# A helical minibinder against a thioredoxin-like domain: design review

Target, a thioredoxin domain-containing protein from Micromonosporaceae: MRKAALLLVLLLAGCSTDPPAVDPSPSTVVPFAGCAGLGPGQAELPEVSLPCFAGGESVQMRQLRGPAVVNFWASWCEPCRAELPAFQRLSELNRVSVVGVATDDRRESAIALADDLGLKIPTLFDSSGELRRALGEPNLPLTLFIDSSGKVTKYVGPALTDEKLAELVRERLGVA

Starting binder, a 73-residue minibinder: KIIKKIIKIIKFTIKMYISVQRFLRRLRRLIRRFRRNPRRSRRELRRQIREVIRQFYHQARNDFNIFIRELRQ

Predicted complex (target, then binder):
Amino acid sequence: MRKAALLLVLLLAGCSTDPPAVDPSPSTVVPFAGCAGLGPGQAELPEVSLPCFAGGESVQMRQLRGPAVVNFWASWCEPCRAELPAFQRLSELNRVSVVGVATDDRRESAIALADDLGLKIPTLFDSSGELRRALGEPNLPLTLFIDSSGKVTKYVGPALTDEKLAELVRERLGVA
Amino acid sequence: KIIKKIIKIIKFTIKMYISVQRFLRRLRRLIRRFRRNPRRSRRELRRQIREVIRQFYHQARNDFNIFIRELRQ
Repeated sequence: MRKAALLLVLLLAGCSTDPPAVDPSPSTVVPFAGCAGLGPGQAELPEVSLPCFAGGESVQMRQLRGPAVVNFWASWCEPCRAELPAFQRLSELNRVSVVGVATDDRRESAIALADDLGLKIPTLFDSSGELRRALGEPNLPLTLFIDSSGKVTKYVGPALTDEKLAELVRERLGVA
Repeated sequence: KIIKKIIKIIKFTIKMYISVQRFLRRLRRLIRRFRRNPRRSRRELRRQIREVIRQFYHQARNDFNIFIRELRQ
């Protein structure tokens, strides 16, 4: 076991690549699209209002319009980094609304990750994690699926690939 | 049953080792960048180090909480 465990650790370390160090230098420019058009709707979510990262009026979670996909992420969350490009690509198909919630994070650090990934989806900022806690979900990543009737289902599990995300969108939202 | 728990422990140990190695590489890269440009203030270096530490702490805590949840299944 010791020799096999050491060999396995060395192989995994050799396959691991570090992302560039996050530079916390100030940035006033945000990469995210505006949050206009996320409502009006009805969603079975807690009564929480979150600021739009790009500015403008805060967004009422209960007023989000389905079908929608809401992805919770943070700059410190490695599996979030792995799955976020799939959400960006899903957004670009224009078949469902795709919304990010940058949660439990510093503003500058969230911007730096979004810049690094080319992430431009409409994004809400929840620095203290109010919405995540109100949902009773202690861990990231977290993805919500809001159907056209406003019913919400959750996904908590391994980082989503394009294929798995598309599967969940079909199954939970009825969108091909 | 007991084998599944052992596998989960091994997976967590490997994940934590990788996280520590990534953390150390980020610190070394940050210090190297500072040495190459000594005109940067020490206040800025300390701020960047705190951010690297903060990010490691949050990821490690998240991984540990998932690990504990999986052990209780």

The structures and the outcomes described here were all computed; none of them comes from a laboratory measurement.

## The site

Thioredoxin-like domains often carry a redox-active pair of cysteines, here the target's C77 and C80. The binder sat beside that motif. Its helix 2 supplied most of the contacts, and helix 1 added R22, which lay against the target's E78.

Along helix 2, the binder's E51 formed a salt bridge with the target's R106 and a hydrogen bond to S109. R54 paired with D105 while also lying against R106, despite the like charge. Q55 hydrogen-bonded to S75 and, with H58, covered W76. Q59 reached the backbone of E78. Further along, N62 contacted W76, N139 and the backbone of L140, I66 rested on N139, and R69 hydrogen-bonded to N139. R47 lay against P24, with its charge near that of R106.

## Helix 2 facing R106 and E78

The first mutant combined E44A, Q48L and E51Q. In the starting binder, E44 and Q48 had no steady target contact, while E51 held R106 and S109. Following these three mutations, the binder was predicted to bind the target far more weakly, and the starting design remained the current lead. The model could no longer place the binder with confidence. Losing E51's negative charge opposite R106 may have contributed, but the three changes were not separated.

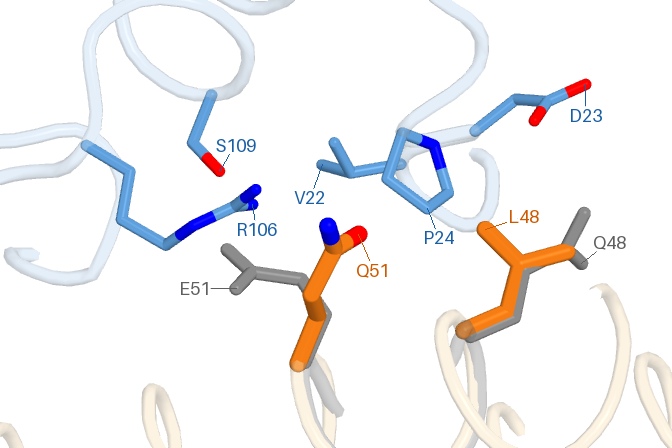
Close-up of E51Q and Q48L laid onto the starting design's pose, with old side chains gray, new ones orange and the target's V22, D23, P24, R106 and S109 blue. These views use one predicted model apiece and draw its polar contacts as dashes; the text goes by what most predictions agree on, which may be fewer bonds.

The next mutant carried Q59F alone, replacing the side chain that hydrogen-bonded to the backbone of the target's E78. Predicted affinity after Q59F stood far below that of the current lead, which was kept. No reliable placement emerged. Phenylalanine is bulkier and cannot make the side-chain hydrogen bond, a likely reason for the loss.

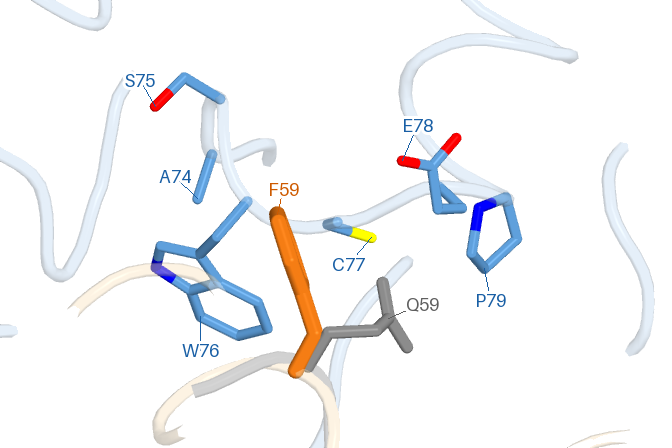
Close-up of Q59F laid onto the earlier design's pose, with the target's A74, S75, W76, C77, E78 and P79.

## Helix 1, beside the main contacts

Y17F removed a hydroxyl from a helix 1 residue with no steady target contact. Where Y17F was made, the binder's predicted affinity was preserved, and the lead did not change. F17 made no steady contact either. The pose shifted and R47 moved away from R106, but the missing hydroxyl had no target partner to lose.

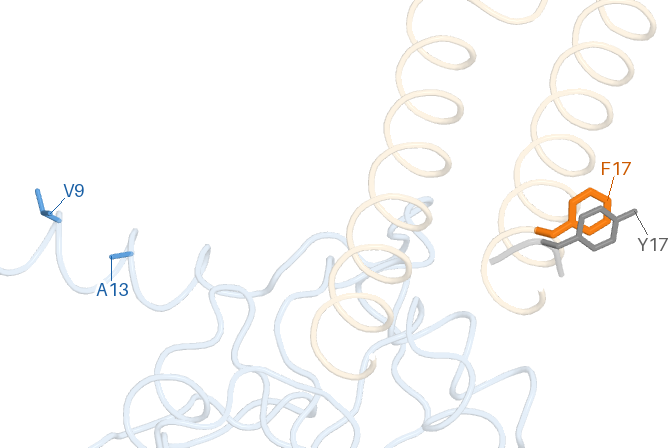
Close-up of Y17F, with the target's V9 and A13.

I18A shortened another helix 1 side chain that had no steady target contact. Following I18A, the binder was predicted to bind about as strongly as before, so the lead stayed in place. A18 remained without a contact. In the shifted pose, R47 was no longer near R106 and R69 lost its hydrogen bond to N139, yet neither change came with a clear predicted cost.

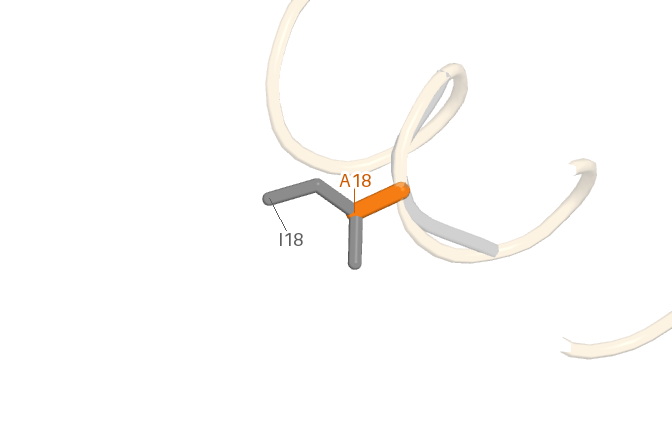
Close-up of I18A, with the old binder laid onto the new pose and no target residue close enough to be drawn.

## The W76 surface

H58T replaced the histidine lying against the target's W76. Predicted affinity after H58T stood far below that of the current lead, which was retained. The binder no longer settled into a trustworthy pose. Threonine is smaller and lacks an aromatic ring, so it probably covered less of the tryptophan.

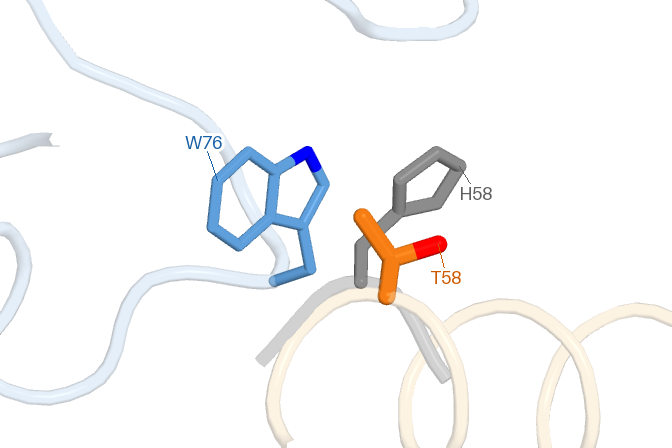
Close-up of H58T laid onto the earlier design's pose, with the target's W76.

## The N139 loop

The next mutant combined R26T, E44K and N65Q. R26 and E44 had no steady target contact, and N65 only grazed the target's N139. Where these mutations were made, predicted affinity slipped, and the lead was unchanged. Q65 did gain a hydrogen bond to N139, while T26 and K44 remained without steady contacts. R47 also moved away from R106. The contacts do not explain the decline, and none of the three mutations can be singled out.

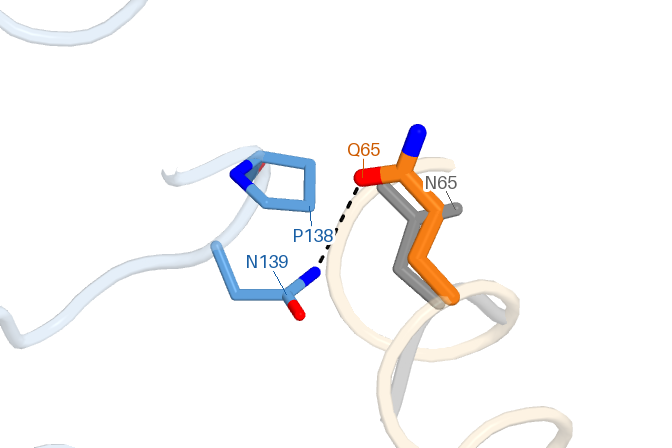
Close-up of N65Q, with the old binder laid onto the new pose and the target's P138 and N139.

R25V, E51R and N62S then came together. R25 had no steady contact, E51 held R106 and S109, and N62 joined W76, N139 and L140. Following this trio, the binder was predicted to bind far more weakly, leaving the lead as it was. Its position on the target became uncertain. E51R would place positive charge near R106, and N62S would shorten a well-connected side chain; either could have hurt, but their effects were not isolated.

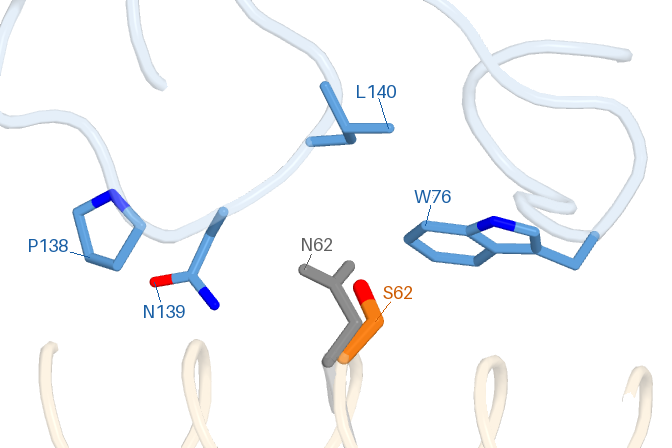
Close-up of N62S laid onto the earlier design's pose, with the target's W76, P138, N139 and L140.

N65G, made alone, removed the side chain that grazed N139. Predicted affinity after N65G stood above that of the current lead, and this mutant became the new lead. G65 still made only a slight contact with N139. The pose shifted, R47 left the vicinity of R106, and R69 lost its hydrogen bond to N139. The listed contacts do not account for the gain, which is notable because glycine generally makes a helix more flexible. Reduced bulk beside N139 is one possible reason.

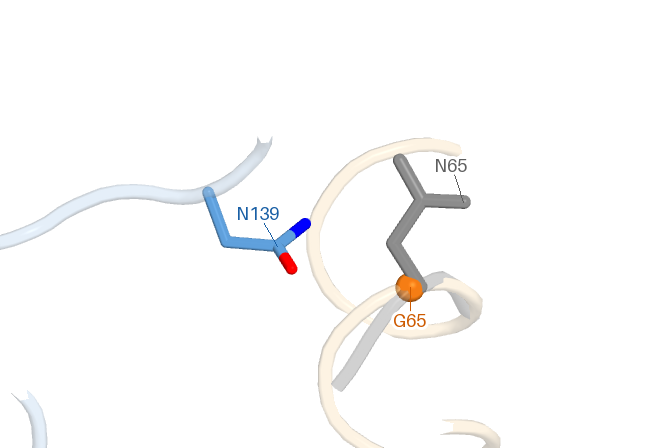
Close-up of N65G, with the old binder laid onto the new pose and the target's N139.

## The outer faces of both helices

Built on the N65G lead, the next mutant carried F23H, R39V and E44Q. F23 lay against the target's L8, whereas R39 and E44 had no steady contact. Where the three mutations were made, predicted affinity was preserved, and the N65G design was carried forward. H23 lost the contact with L8, and the other two positions remained without one. The L8 contact may therefore matter little, although a compensating effect within the group cannot be excluded.

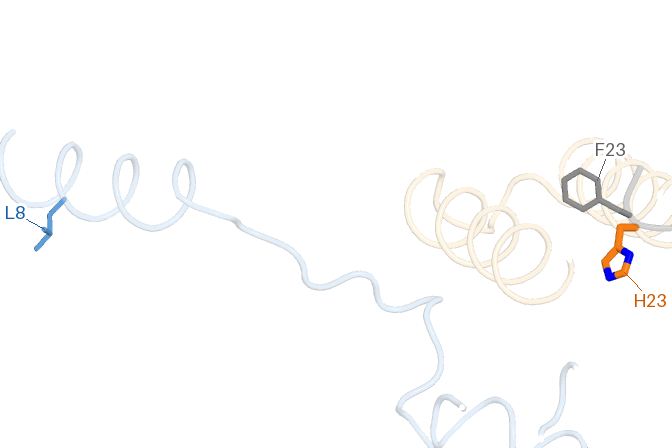
Close-up of F23H, with the target's L8.

V20I enlarged a helix 1 side chain that had no steady target contact. Following V20I, the binder was predicted to bind about as strongly as before, and the lead stood. The pose moved, but I20 gained no steady contact. One additional carbon made little apparent difference away from the interface.

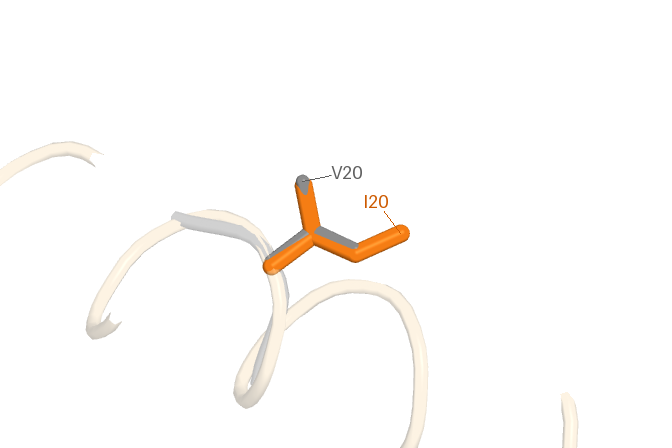
Close-up of V20I, with the old binder laid onto the new pose and no target residue close enough to be drawn.

E44Q appeared next by itself, neutralizing a helix 2 residue without a steady target contact. Predicted affinity after E44Q stood level with that of the current lead, which was kept. Q44 remained without a contact. Elsewhere, N62 came to rest on L140 and R69 on V156, but these additions brought no clear predicted benefit.

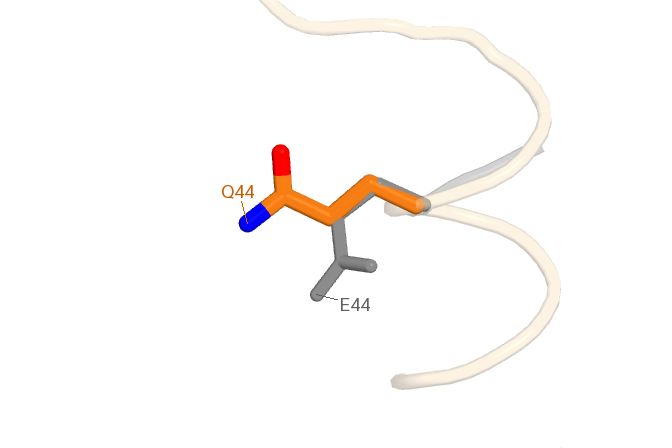
Close-up of E44Q, with the old binder laid onto the new pose and no target residue close enough to be drawn.

I49F placed an aromatic ring at another helix 2 position with no steady target contact. Where I49F was made, predicted affinity held steady, and the lead was not replaced. The pose shifted, yet F49 found no lasting partner on the target, which fits the small effect.

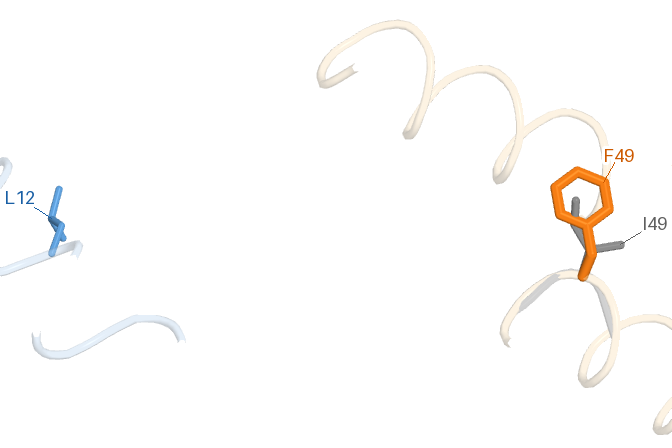
Close-up of I49F, with the target's L12.

## The charged cluster and its neighbors

The next mutant joined R22K, I49F and R54M. In the current lead, R22 formed a salt bridge with the target's E78, I49 had no steady contact, and R54 paired with D105 while lying against R106. Following these mutations, the binder was predicted to bind more weakly, and the lead was retained. K22 kept its salt bridge, and Q59 came to lie against E78. M54 lost all steady contact, while E51 lost its hydrogen bond to S109 and Q55 its bond to S75. Methionine cannot replace arginine's charge beside D105, a plausible contributor within this group.

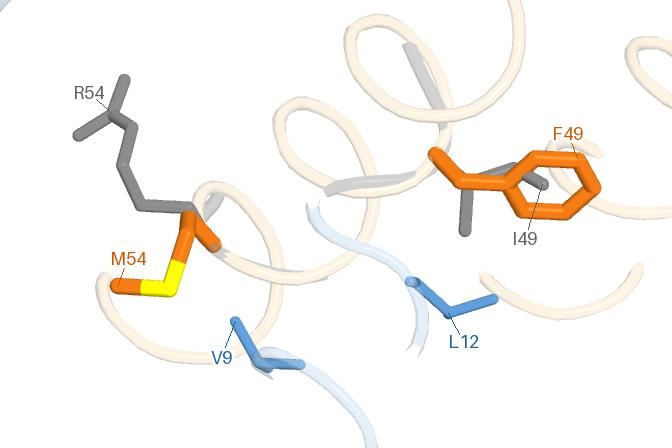
Close-up of R54M and I49F, with the old binder laid onto the new pose and the target's V9 and L12.

R50Q, H58M and Q59E formed the next mutant. In the lead, R50 had no steady contact, H58 covered W76, and Q59 touched W76 and E78 only lightly. Predicted affinity after the three mutations stood above that of the current lead, so all three were carried forward alongside N65G. M58 still covered W76, E59 kept the same light touches, and R22 now also lay against E78. Methionine's long, nonpolar side chain suits a tryptophan surface, but the gain belongs to the group and cannot be assigned to one mutation.

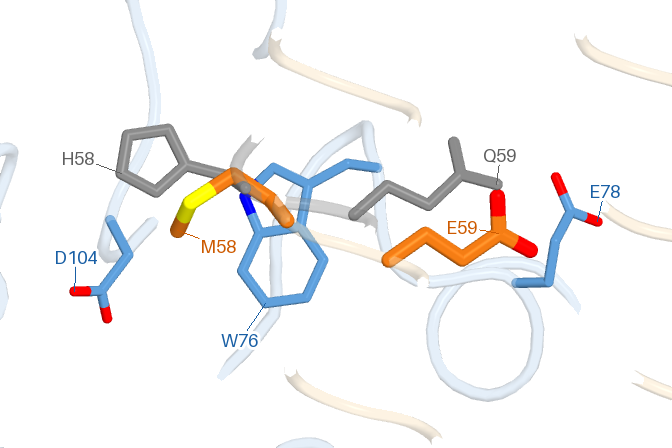
Close-up of H58M and Q59E, with the target's W76, E78 and D104.

## Outlying positions and R54

I3L, R42P and L45F were made together at positions with no steady target contact. Where they were made, predicted affinity was preserved, and the lead stayed the same. P42 brushed the target's T17, while L3 and F45 gained nothing steady. That slight new touch offered no evident advantage.

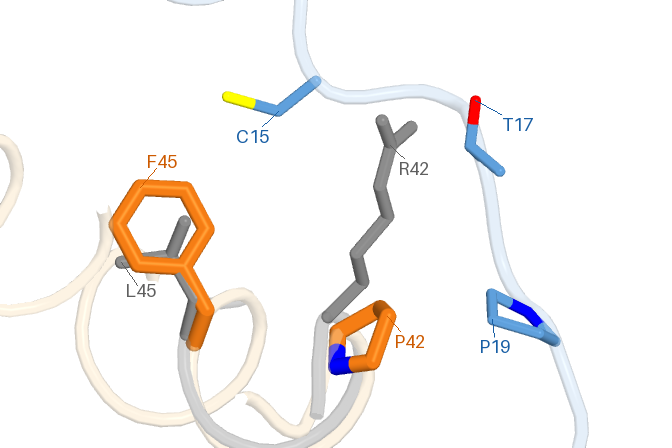
Close-up of R42P and L45F, with the old binder laid onto the new pose and the target's C15, T17 and P19.

R54K changed only the arginine that paired with D105 and lay against R106. Following R54K, the binder was predicted to bind more weakly, and the lead was kept. K54 made no steady contact despite retaining the positive charge. E51 lost its hydrogen bond to S109 and its proximity to D105; Q55 exchanged its bond to S75 for one to S109. Lysine lacks arginine's broad, multiply bonding end group, which may explain why charge alone was insufficient.

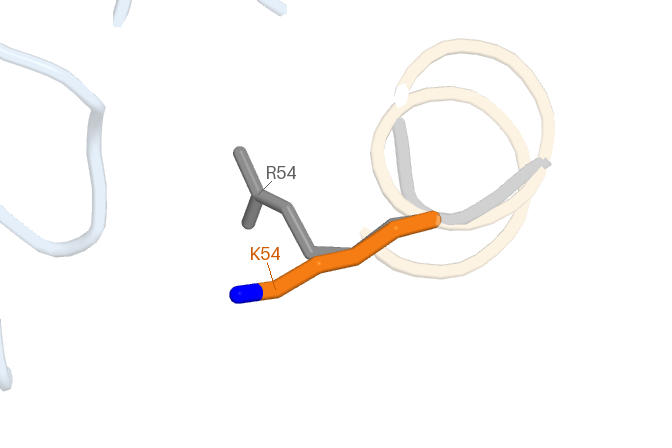
Close-up of R54K, with the old binder laid onto the new pose and no target residue close enough to be drawn.

I3L then appeared alone, exchanging similar nonpolar side chains where there was no steady target contact. Predicted affinity after I3L stood level with that of the current lead, which remained in place. The pose shifted, but L3 made no steady contact, consistent with a minor change away from the interface.

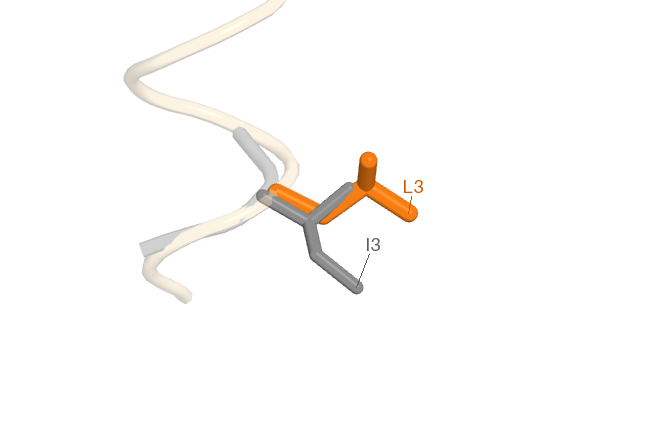
Close-up of I3L, with the old binder laid onto the new pose and no target residue close enough to be drawn.

The best design overall was therefore the starting binder with R50Q, H58M, Q59E and N65G, predicted to bind more strongly than the start.

Final binder: KIIKKIIKIIKFTIKMYISVQRFLRRLRRLIRRFRRNPRRSRRELRRQIQEVIRQFYMEARNDFGIFIRELRQ

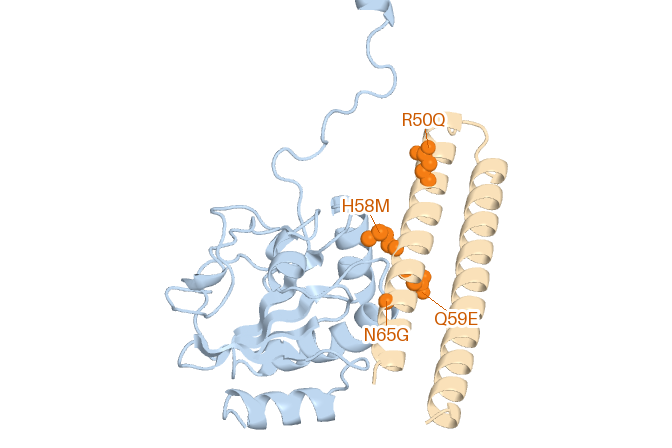
The whole final complex, with the target pale blue, the binder pale orange and the side chains that differ from the start shown as orange spheres.

## What this target wants from a binder

The predictions favor a helix 2 that meets both the target's charged cluster and its W76 surface. Position 54 has the clearest charge lesson: keep arginine near D105 and R106. Lysine alone was predicted to weaken binding, and methionine did so within a group. At position 51, glutamate suits R106 and S109; glutamine and arginine appeared only in groups with large predicted losses, so its individual value remains unproven.

Opposite W76, position 58 favors a side chain large enough to cover the ring. Histidine and methionine both did so, whereas threonine was predicted to be much worse. At position 59, avoid phenylalanine; glutamine and glutamate were both compatible with good predicted designs, though glutamate was not isolated.

Near N139, glycine at position 65 was favored over asparagine, even without a clear contact-based explanation. Glutamine gained a hydrogen bond there in a mutant predicted to be weaker, so an added bond is not enough to recommend it. Asparagine at 62 is worth keeping for its contacts with W76, N139 and L140, although serine was seen only in a group. Q55 and I66 also contribute contacts in the final model, but neither was varied.

On helix 1, a positive side chain at 22 suits E78: arginine and lysine both formed the salt bridge, though lysine was not isolated. Changes at 3, 17, 18, 20, 44 and 49 had little predicted effect when made alone on their respective leads. Those positions offer some freedom, but the predictions give little reason to expect a gain there.